The target was the bacterial ribonuclease VapC.

Target sequence: MTLFLLDTNAVSDLLRRPAGPVAERVRLVGEDNICMSIVVSAELEYGAGKKADRTLERRIEEIRRRIPVMAFEQPADLHYGIIRARLEAKGRQIGANDLFIAAHALALGATLVTDNIREFSRVPDLPIENWLRH

Starting antibody Fv: VH: QITLKESGPTLVKPTQTLTLTCTFSGFPNPLKYLSASWIRQPPGKALEWLASIDQFNKKYYNPSLKSRLTVTKDTSKNQVVLTMTNMDPVDTATYYCARRGWSGTPYWGQGTLVTVSS VL: DIQMTQSPSSLSTSVGDRVTITCRASQDIETRLAWYQQKPGKAPKLLIYDASFLYSGVASRFSGSGSGTDFTFTISSLQPEDVATYFCQQEYDFPWTFGQGTKLEIK

Modelled complex:
């Protein structure tokens, strides 16, 4: 009963390739066990708005009806603070939105699904899987 | 373990208001993050979609029935409620609640037969 | 409203036979079509989604194909437990609409 939190690239692959590698893993792990962060949803909305792409906007609206969009709630704020302070102290910072996504995964007890293994592996105790590569 | 269960009256008189409740159980994600639908099937006939409510509390209604339908969520009780006004004998059907997911509509309740007669 | 026309309305065939059911949409729905099985007194059971993807736990003898307006559902080798009504549903646009169903029986 592992919950999987999909990052922006994973959700984008689902949008672009319904028969692609992320979709195959969703079918394998069970669709009830996937979700995305509100931060990922925000990144998708920005990407669509920046391109002024109405087809992409429609696809994003549809996926948001089909996949849970998790609110950023306690204790994710606590995880964010601890992770940020620790990584900055070691000079191993990750991107601002990536910090929120990592904190969110920890708060949910979820495994983060990302192809950005290099950056996210810096976060202690964060389970990570890459569904875009084998 | 994952279940949806409809509850409510099985007999309703014409002109009365029908209220049906669907209780969600065993889902890994809380109801506030899930989409739900109400769908009915008159005896021997095709299924007819009635209403849906998504995780953002946006509500969708069959245009032919919109003036008679209200769908709401009570996330504290894991329940989705359908209200249908001015019932008529033609509304006799089995009423299903269902959960929309990535793969269309994989979860359905067992259904409840609602008979509308004098 | 998008109308879904299903054919045939009923079918009687033998165990082991290949079964084919078709569904036609009144407009292009891309691949936004699902196939369901319904046994008497029971809720529908999802078999196929997005025209061609087998839902988890569904036997591999079931398959679907098509895009646009014409869709096909196939049982490669009919089994006794497959006696049911089968129907399609479009989820391209609201209101979601269903085919009238195909009643499948064994001779």
């Amino acid at each position: 009963m592992t919950l999987f939190l999909l990052d922006t690239n994973a959700v984008s692959d689902l949008l672009r390739r319904p028969a692609g590698p992320v979709a195959e893993r969703v079918r394998l792990v069970g669709e009830d066990n996937i979700c995305m962060s509100i931060v990922v949803s925000a990144e998708l909305e920005y990407g669509a708005g920046k391109k002024a792409d109405r087809t992409l906007e429609r696809r994003i609206e549809e996926i948001r009806r089909r996949i849970p969009v998790m609110a950023f709630e306690q204790p994710a704020d606590l995880h964010y603070g601890i992770i940020r302070a620790r990584l900055e102290a070691k000079g191993r910072q990750i991107g601002a939105n990536d910090l929120f996504i990592a904190a969110h995964a920890l708060a949910l007890g979820a495994t983060l699904v990302t192809d950005n293994i290099r950056e996210f592996s810096r976060v202690p105790d964060l389970p990570i899987e890459n569904w875009l590569r084998h | 373990q994952i279940t949806l269960k409809e509850s409510g009256p099985t007999l309703v008189k014409p002109t009365q208001t029908l209220t049906l409740t669907c209780t969600f159980s065993g889902f890994p994600n809380p109801l506030k993050y899930l989409s739900a639908s109400w769908i009915r099937q008159p005896p021997g006939k095709a299924l007819e979609w009635l209403a849906s409510i998504d995780q953002f509390n946006k509500k969708y209604y069959n245009p032919s029935l919109k003036s008679r339908l209200t769908v709401t969520k009570d996330t504290s009780k894991n329940q989705v409620v359908l209200t249908m006004t001015n019932m008529d004998p033609v509304d006799t059907a089995t009423y299903y609640c269902a959960r929309r997911g990535w793969s269309g509509t994989p979860y359905w309740g067992q259904g409840t037969l609602v008979t509308v007669s004098s | 409203d998008i109308q879904m026309t299903q054919s045939p309305s009923s079918l009687s065939t033998s165990v082991g036979d290949r079964v084919t059911i078709t569904c036609r949409a009144s407009q292009d729905i891309e691949t936004r079509l699902a196939w369901y099985q319904q046994k008497p007194g029971k809720a529908p059971k999802l078999l196929i989604y997005d025209a061609s993807f087998l839902y988890s736990g569904v036997a591999s003898r079931f398959s679907g194909s098509g895009s646009g307006t014409d869709f096909t559902f196939t049982i490669s080798s009919l089994q006794p437990e497959d006696v049911a009504t089968y129907f399609c549903q479009q989820e391209y646009d609201f209101p979601w609409t269903f085919g009238q169903g195909t009643k499948l029986e064994i001779k």

All structures and effects described here came from computational prediction rather than measurement, and real binding may differ.

Round 1 tested Q55Y on the heavy chain, which was predicted to be strongly affinity-reducing. (HC and LC mark the binder's heavy and light chains, and each chain is numbered sequentially.) In CDR-H2, HC Gln55 had hydrogen-bonded to the backbone of target Arg64, Ile67 and Val69 while resting against Pro68 and Val69. The tyrosine variant could not be placed reliably, so its contacts were unknown, but a bulky ring probably could not replace an amide that both donates and accepts hydrogen bonds. The starting design remained the baseline.

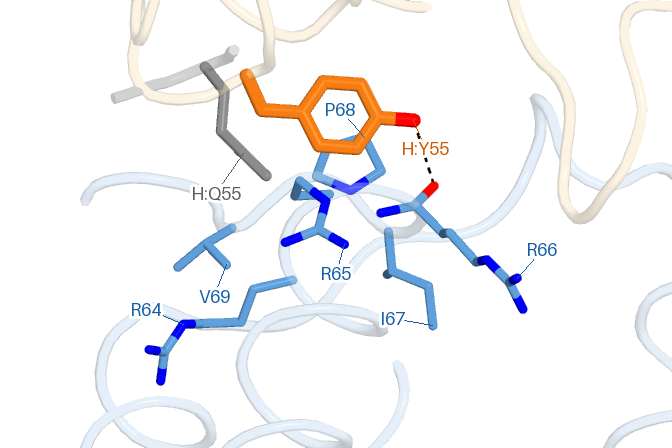
HC Q55Y beside target Arg64 through Val69, with the old side chain in gray, the new one in orange and target residues in blue. Throughout, dashed lines are the polar contacts of just the one model drawn; the text counts only contacts that most of the models share.

Round 2, HC N29V, amounted to a predicted upgrade to binding. In CDR-H1, HC Asn29 had touched target Pro68 and hydrogen-bonded to the backbone of Asp32. Valine gave up that bond and nestled against target Leu3, Pro68 and Met70, a nonpolar patch that likely suited it better. Although LC Asp50 lost its salt bridge to target Arg66, this variant became the baseline.

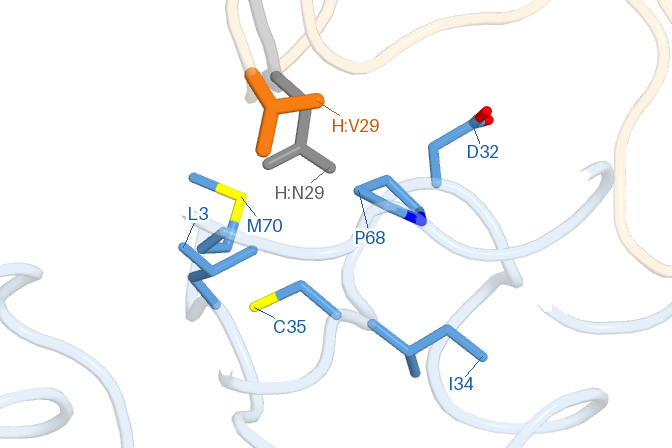
HC N29V with target Leu3, Asp32, Pro68 and Met70.

For HC G101W in round 3, much weaker binding was computed. This CDR-H3 position kept its backbone hydrogen bond to target Arg66, and the tryptophan added contact with Glu31 and a hydrogen bond to Asp32. Other contacts appeared nearby, but HC Ser103 lost both its backbone and side-chain bonds to target Glu31. The loop may have needed glycine's small size or flexibility, and the substitution was dropped.

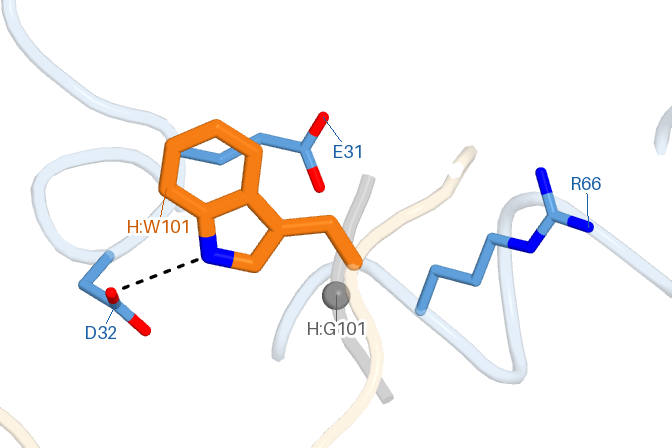
HC G101W with target Glu31, Asp32 and Arg66.

When round 4 introduced HC R100E, binding was predicted to improve. HC Arg100, in CDR-H3, had pressed its positive charge against target Arg66, whereas glutamate only grazed Arg65 and Arg66. Salt bridges formed from LC Glu91 to target Arg66 and from HC Arg99 to target Asp32, although HC Trp102 lost its contacts with target Arg66. The benefit plausibly came from relieving repulsion, since the glutamate itself made little contact. It joined the baseline.

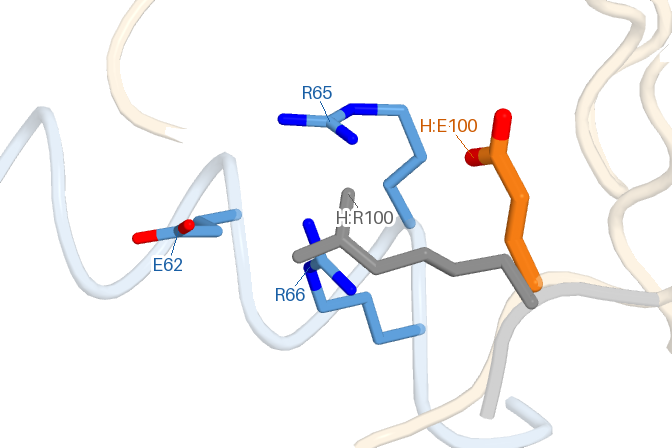
HC R100E with target Glu62, Arg65 and Arg66.

With HC P28I+S35G applied in round 5, modelled binding stayed flat. In CDR-H1, HC Pro28 had lain against target Met1 and Asp32, while isoleucine met Met1 and Leu3. Glycine removed the hydrogen bond from HC Ser35 to the backbone of target Arg65. The two effects may have been small or may have cancelled, and neither substitution was kept.

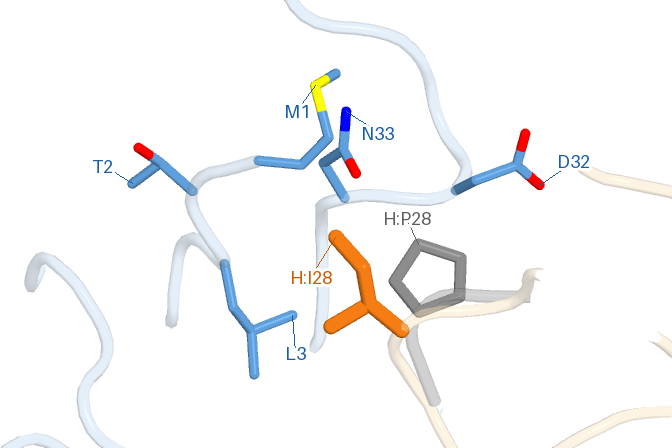
HC P28I with target Met1, Leu3 and Asp32.

The round 6 mutant, HC W102F, was classed as affinity-neutral in the prediction. HC Trp102 had leaned on target Leu14 and Ile67. Phenylalanine reached target Leu14, Val26 and Glu31 and preserved the backbone hydrogen bond to Glu31, while HC Gly104 gained one to target Arg66. A smaller aromatic ring seemed adequate for this largely nonpolar site. The baseline kept tryptophan.

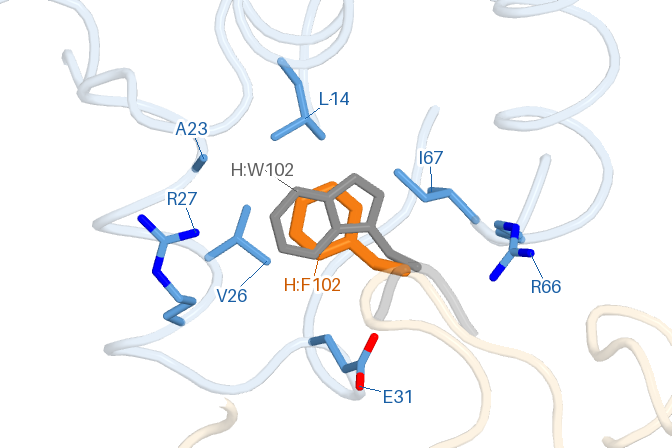
HC W102F with target Leu14, Val26, Glu31 and Ile67.

Round 7, HC F56W+P106N, could be read as an upgrade to predicted binding. In CDR-H2, HC Phe56 had covered target Arg64 and Val69; tryptophan also reached Ile38 and hydrogen-bonded to the Arg64 backbone, which a phenyl ring cannot do. In CDR-H3, HC Pro106 had scarcely met target Glu31, whereas asparagine hydrogen-bonded to it. HC Arg99 gained a salt bridge to the same glutamate. Either substitution could have supplied the gain, and both entered the baseline.

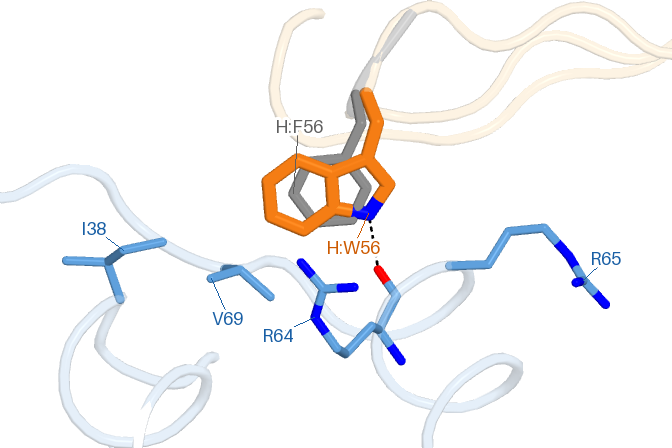
HC F56W with target Ile38, Arg64 and Val69.

Round 8 combined HC W102D + LC F53Y, for which far weaker binding was computed. Aspartate lost the tryptophan's contacts with target Leu14 and Ile63 and put a negative charge next to Glu31. In CDR-L2, LC Phe53 had touched target Pro18 and Ala19, while tyrosine retained only Ala19. Lost packing and repulsion at HC 102 offered the likelier explanation, but neither substitution was tested alone. Both were discarded.

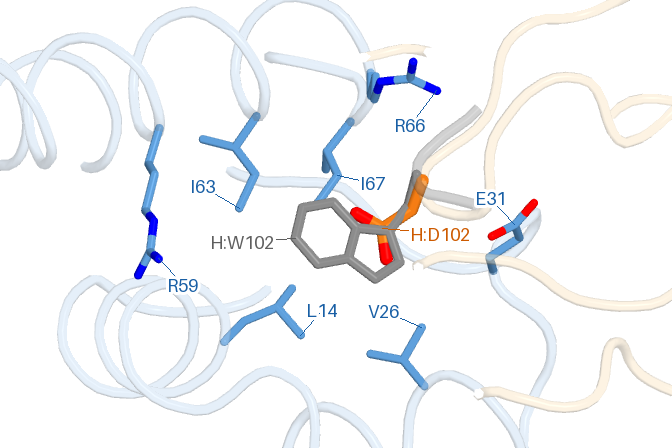
HC W102D with target Leu14, Glu31, Ile63 and Ile67.

When LC E91D was introduced in round 9, binding was expected to stay about the same. The shorter acid preserved this CDR-L3 position's salt bridge to target Arg66, suggesting that either length could serve. The baseline retained glutamate.

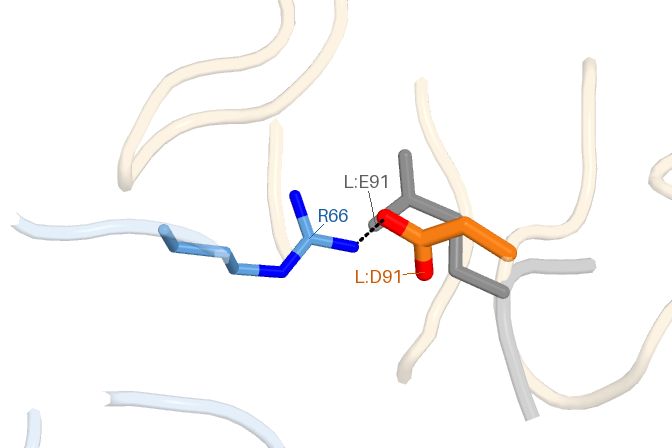
LC E91D with target Arg66.

Applying HC W102Y in round 10 left predicted binding level. Tyrosine kept the contacts with target Leu14, Glu31 and Ile67, exchanged Ile63 for Val26, and held the backbone bond to Glu31. Together with phenylalanine, it suggested that the site accepted various aromatic rings. The baseline did not change.

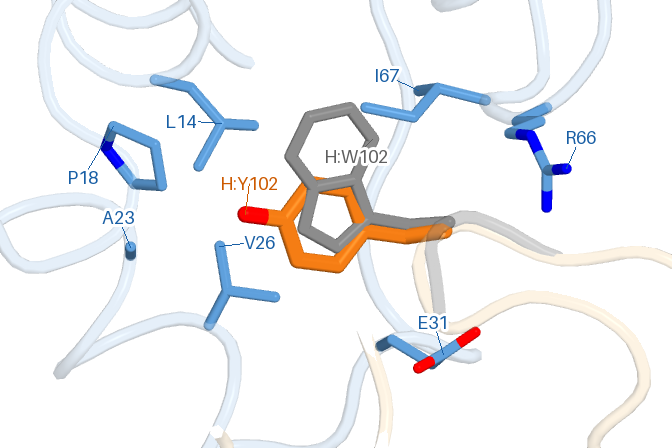
HC W102Y with target Leu14, Val26, Glu31 and Ile67.

The round 11 mutant, HC W56Y+S103K, was predicted to be affinity-reducing. HC Tyr56 still lay against target Arg64 but lost the bond to its backbone and the contacts with Ile38 and Val69. In CDR-H3, lysine forfeited the hydrogen bonds from HC Ser103 to target Glu31 and only brushed Glu31 and Arg66. This round alone could not apportion the loss, and neither substitution was carried forward.

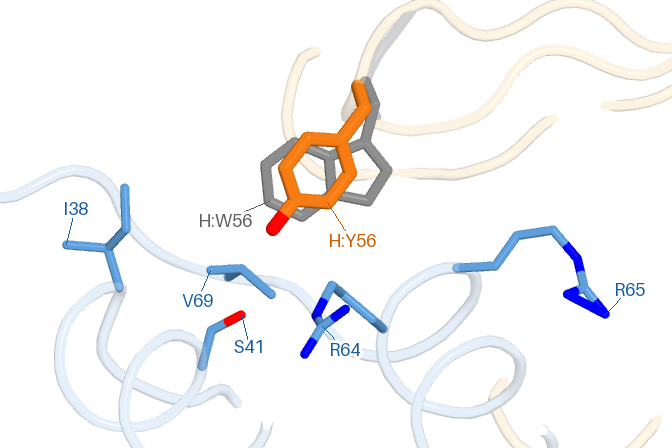
HC W56Y with target Ile38, Arg64 and Val69.

Round 12 applied HC Q55Y to the current baseline and represented a downgrade to modelled binding. Tyrosine rested on target Arg64 and Val69 but made none of glutamine's hydrogen bonds to the target backbone. HC Tyr33 and HC Trp56 also lost their bonds to the backbone of target Ala71 and Arg64, respectively. Consistent with round 1, ring packing appeared to be a poor replacement for this polar network, and glutamine stayed.

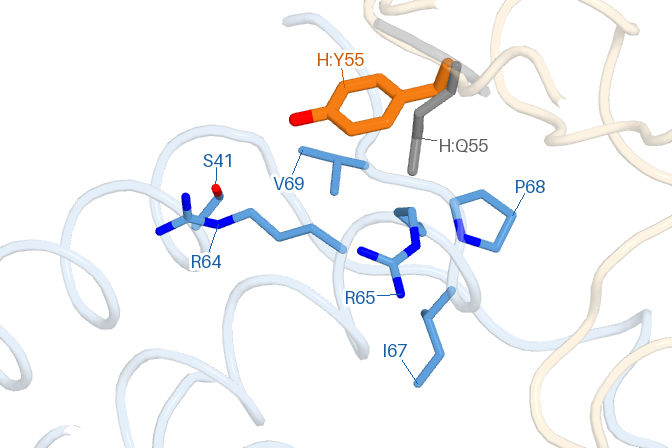
HC Q55Y with target Arg64, Ile67, Pro68 and Val69.

For HC W56Y alone, in round 13, essentially unaltered binding was computed. Tyrosine again kept only the packing against target Arg64, while LC Phe53 picked up target Arg27. The contacts did not readily explain why so little changed. By comparison, the loss in round 11 probably arose from HC S103K, alone or in combination with the tyrosine. The baseline kept HC Trp56.

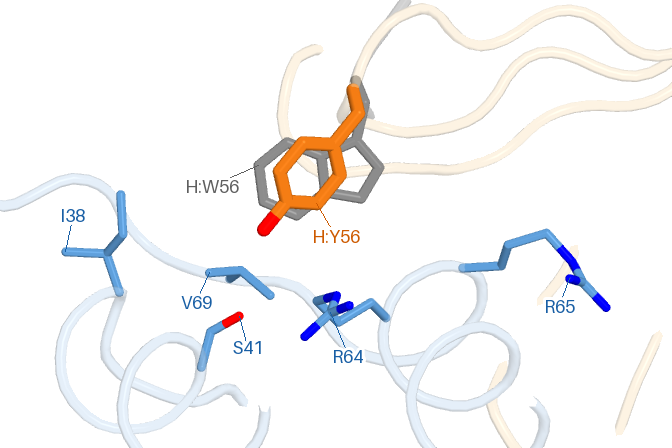
HC W56Y with target Ile38, Ser41, Arg64 and Val69.

With LC D93G introduced in round 14, binding was predicted to remain much the same. LC Asp93, in CDR-L3, had only skimmed target Arg58, and glycine made no lasting contact, so there was apparently little to lose. The substitution was not adopted.

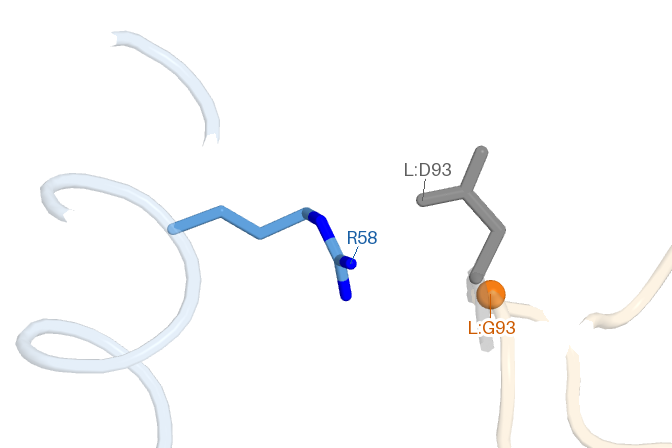
LC D93G with target Arg58.

The best design overall was the round 7 baseline, carrying HC N29V+F56W+R100E+P106N. Its predicted binding was far better than that of the start, and its interface was modelled with confidence.

Final sequence: VH: QITLKESGPTLVKPTQTLTLTCTFSGFPVPLKYLSASWIRQPPGKALEWLASIDQWNKKYYNPSLKSRLTVTKDTSKNQVVLTMTNMDPVDTATYYCAREGWSGTNYWGQGTLVTVSS VL: DIQMTQSPSSLSTSVGDRVTITCRASQDIETRLAWYQQKPGKAPKLLIYDASFLYSGVASRFSGSGSGTDFTFTISSLQPEDVATYFCQQEYDFPWTFGQGTKLEIK

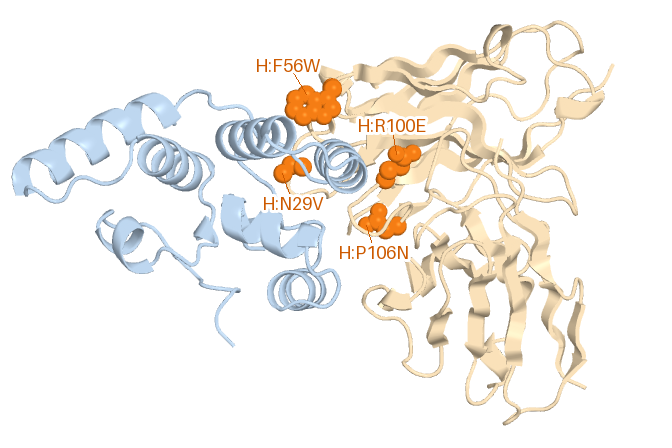
The whole final complex, with the target in pale blue, the binder in pale orange and the side chains that differ from the start as orange spheres.

The predictions favored an interface carried mainly by the heavy chain. They preferred a small nonpolar side chain at HC 29 against target Leu3, Pro68 and Met70, and glutamine at HC 55 to bond with the backbone of target Arg64, Ile67 and Val69. Tryptophan and tyrosine served similarly at HC 56, as did all three aromatics tried at HC 102 beside target Leu14. Target Glu31 and Asp32 were met by basic or hydrogen-bonding partners in HC Arg99, Ser103, Asn106 and Tyr107, although HC Asn106 was only introduced together with HC Trp56. Near target Arg66, the predictions favored glutamate over arginine at HC 100 and accepted either acid at LC 91. They argued against tyrosine at HC 55 and tryptophan at HC 101 and, on the less direct evidence of paired substitutions, against aspartate at HC 102 and lysine at HC 103.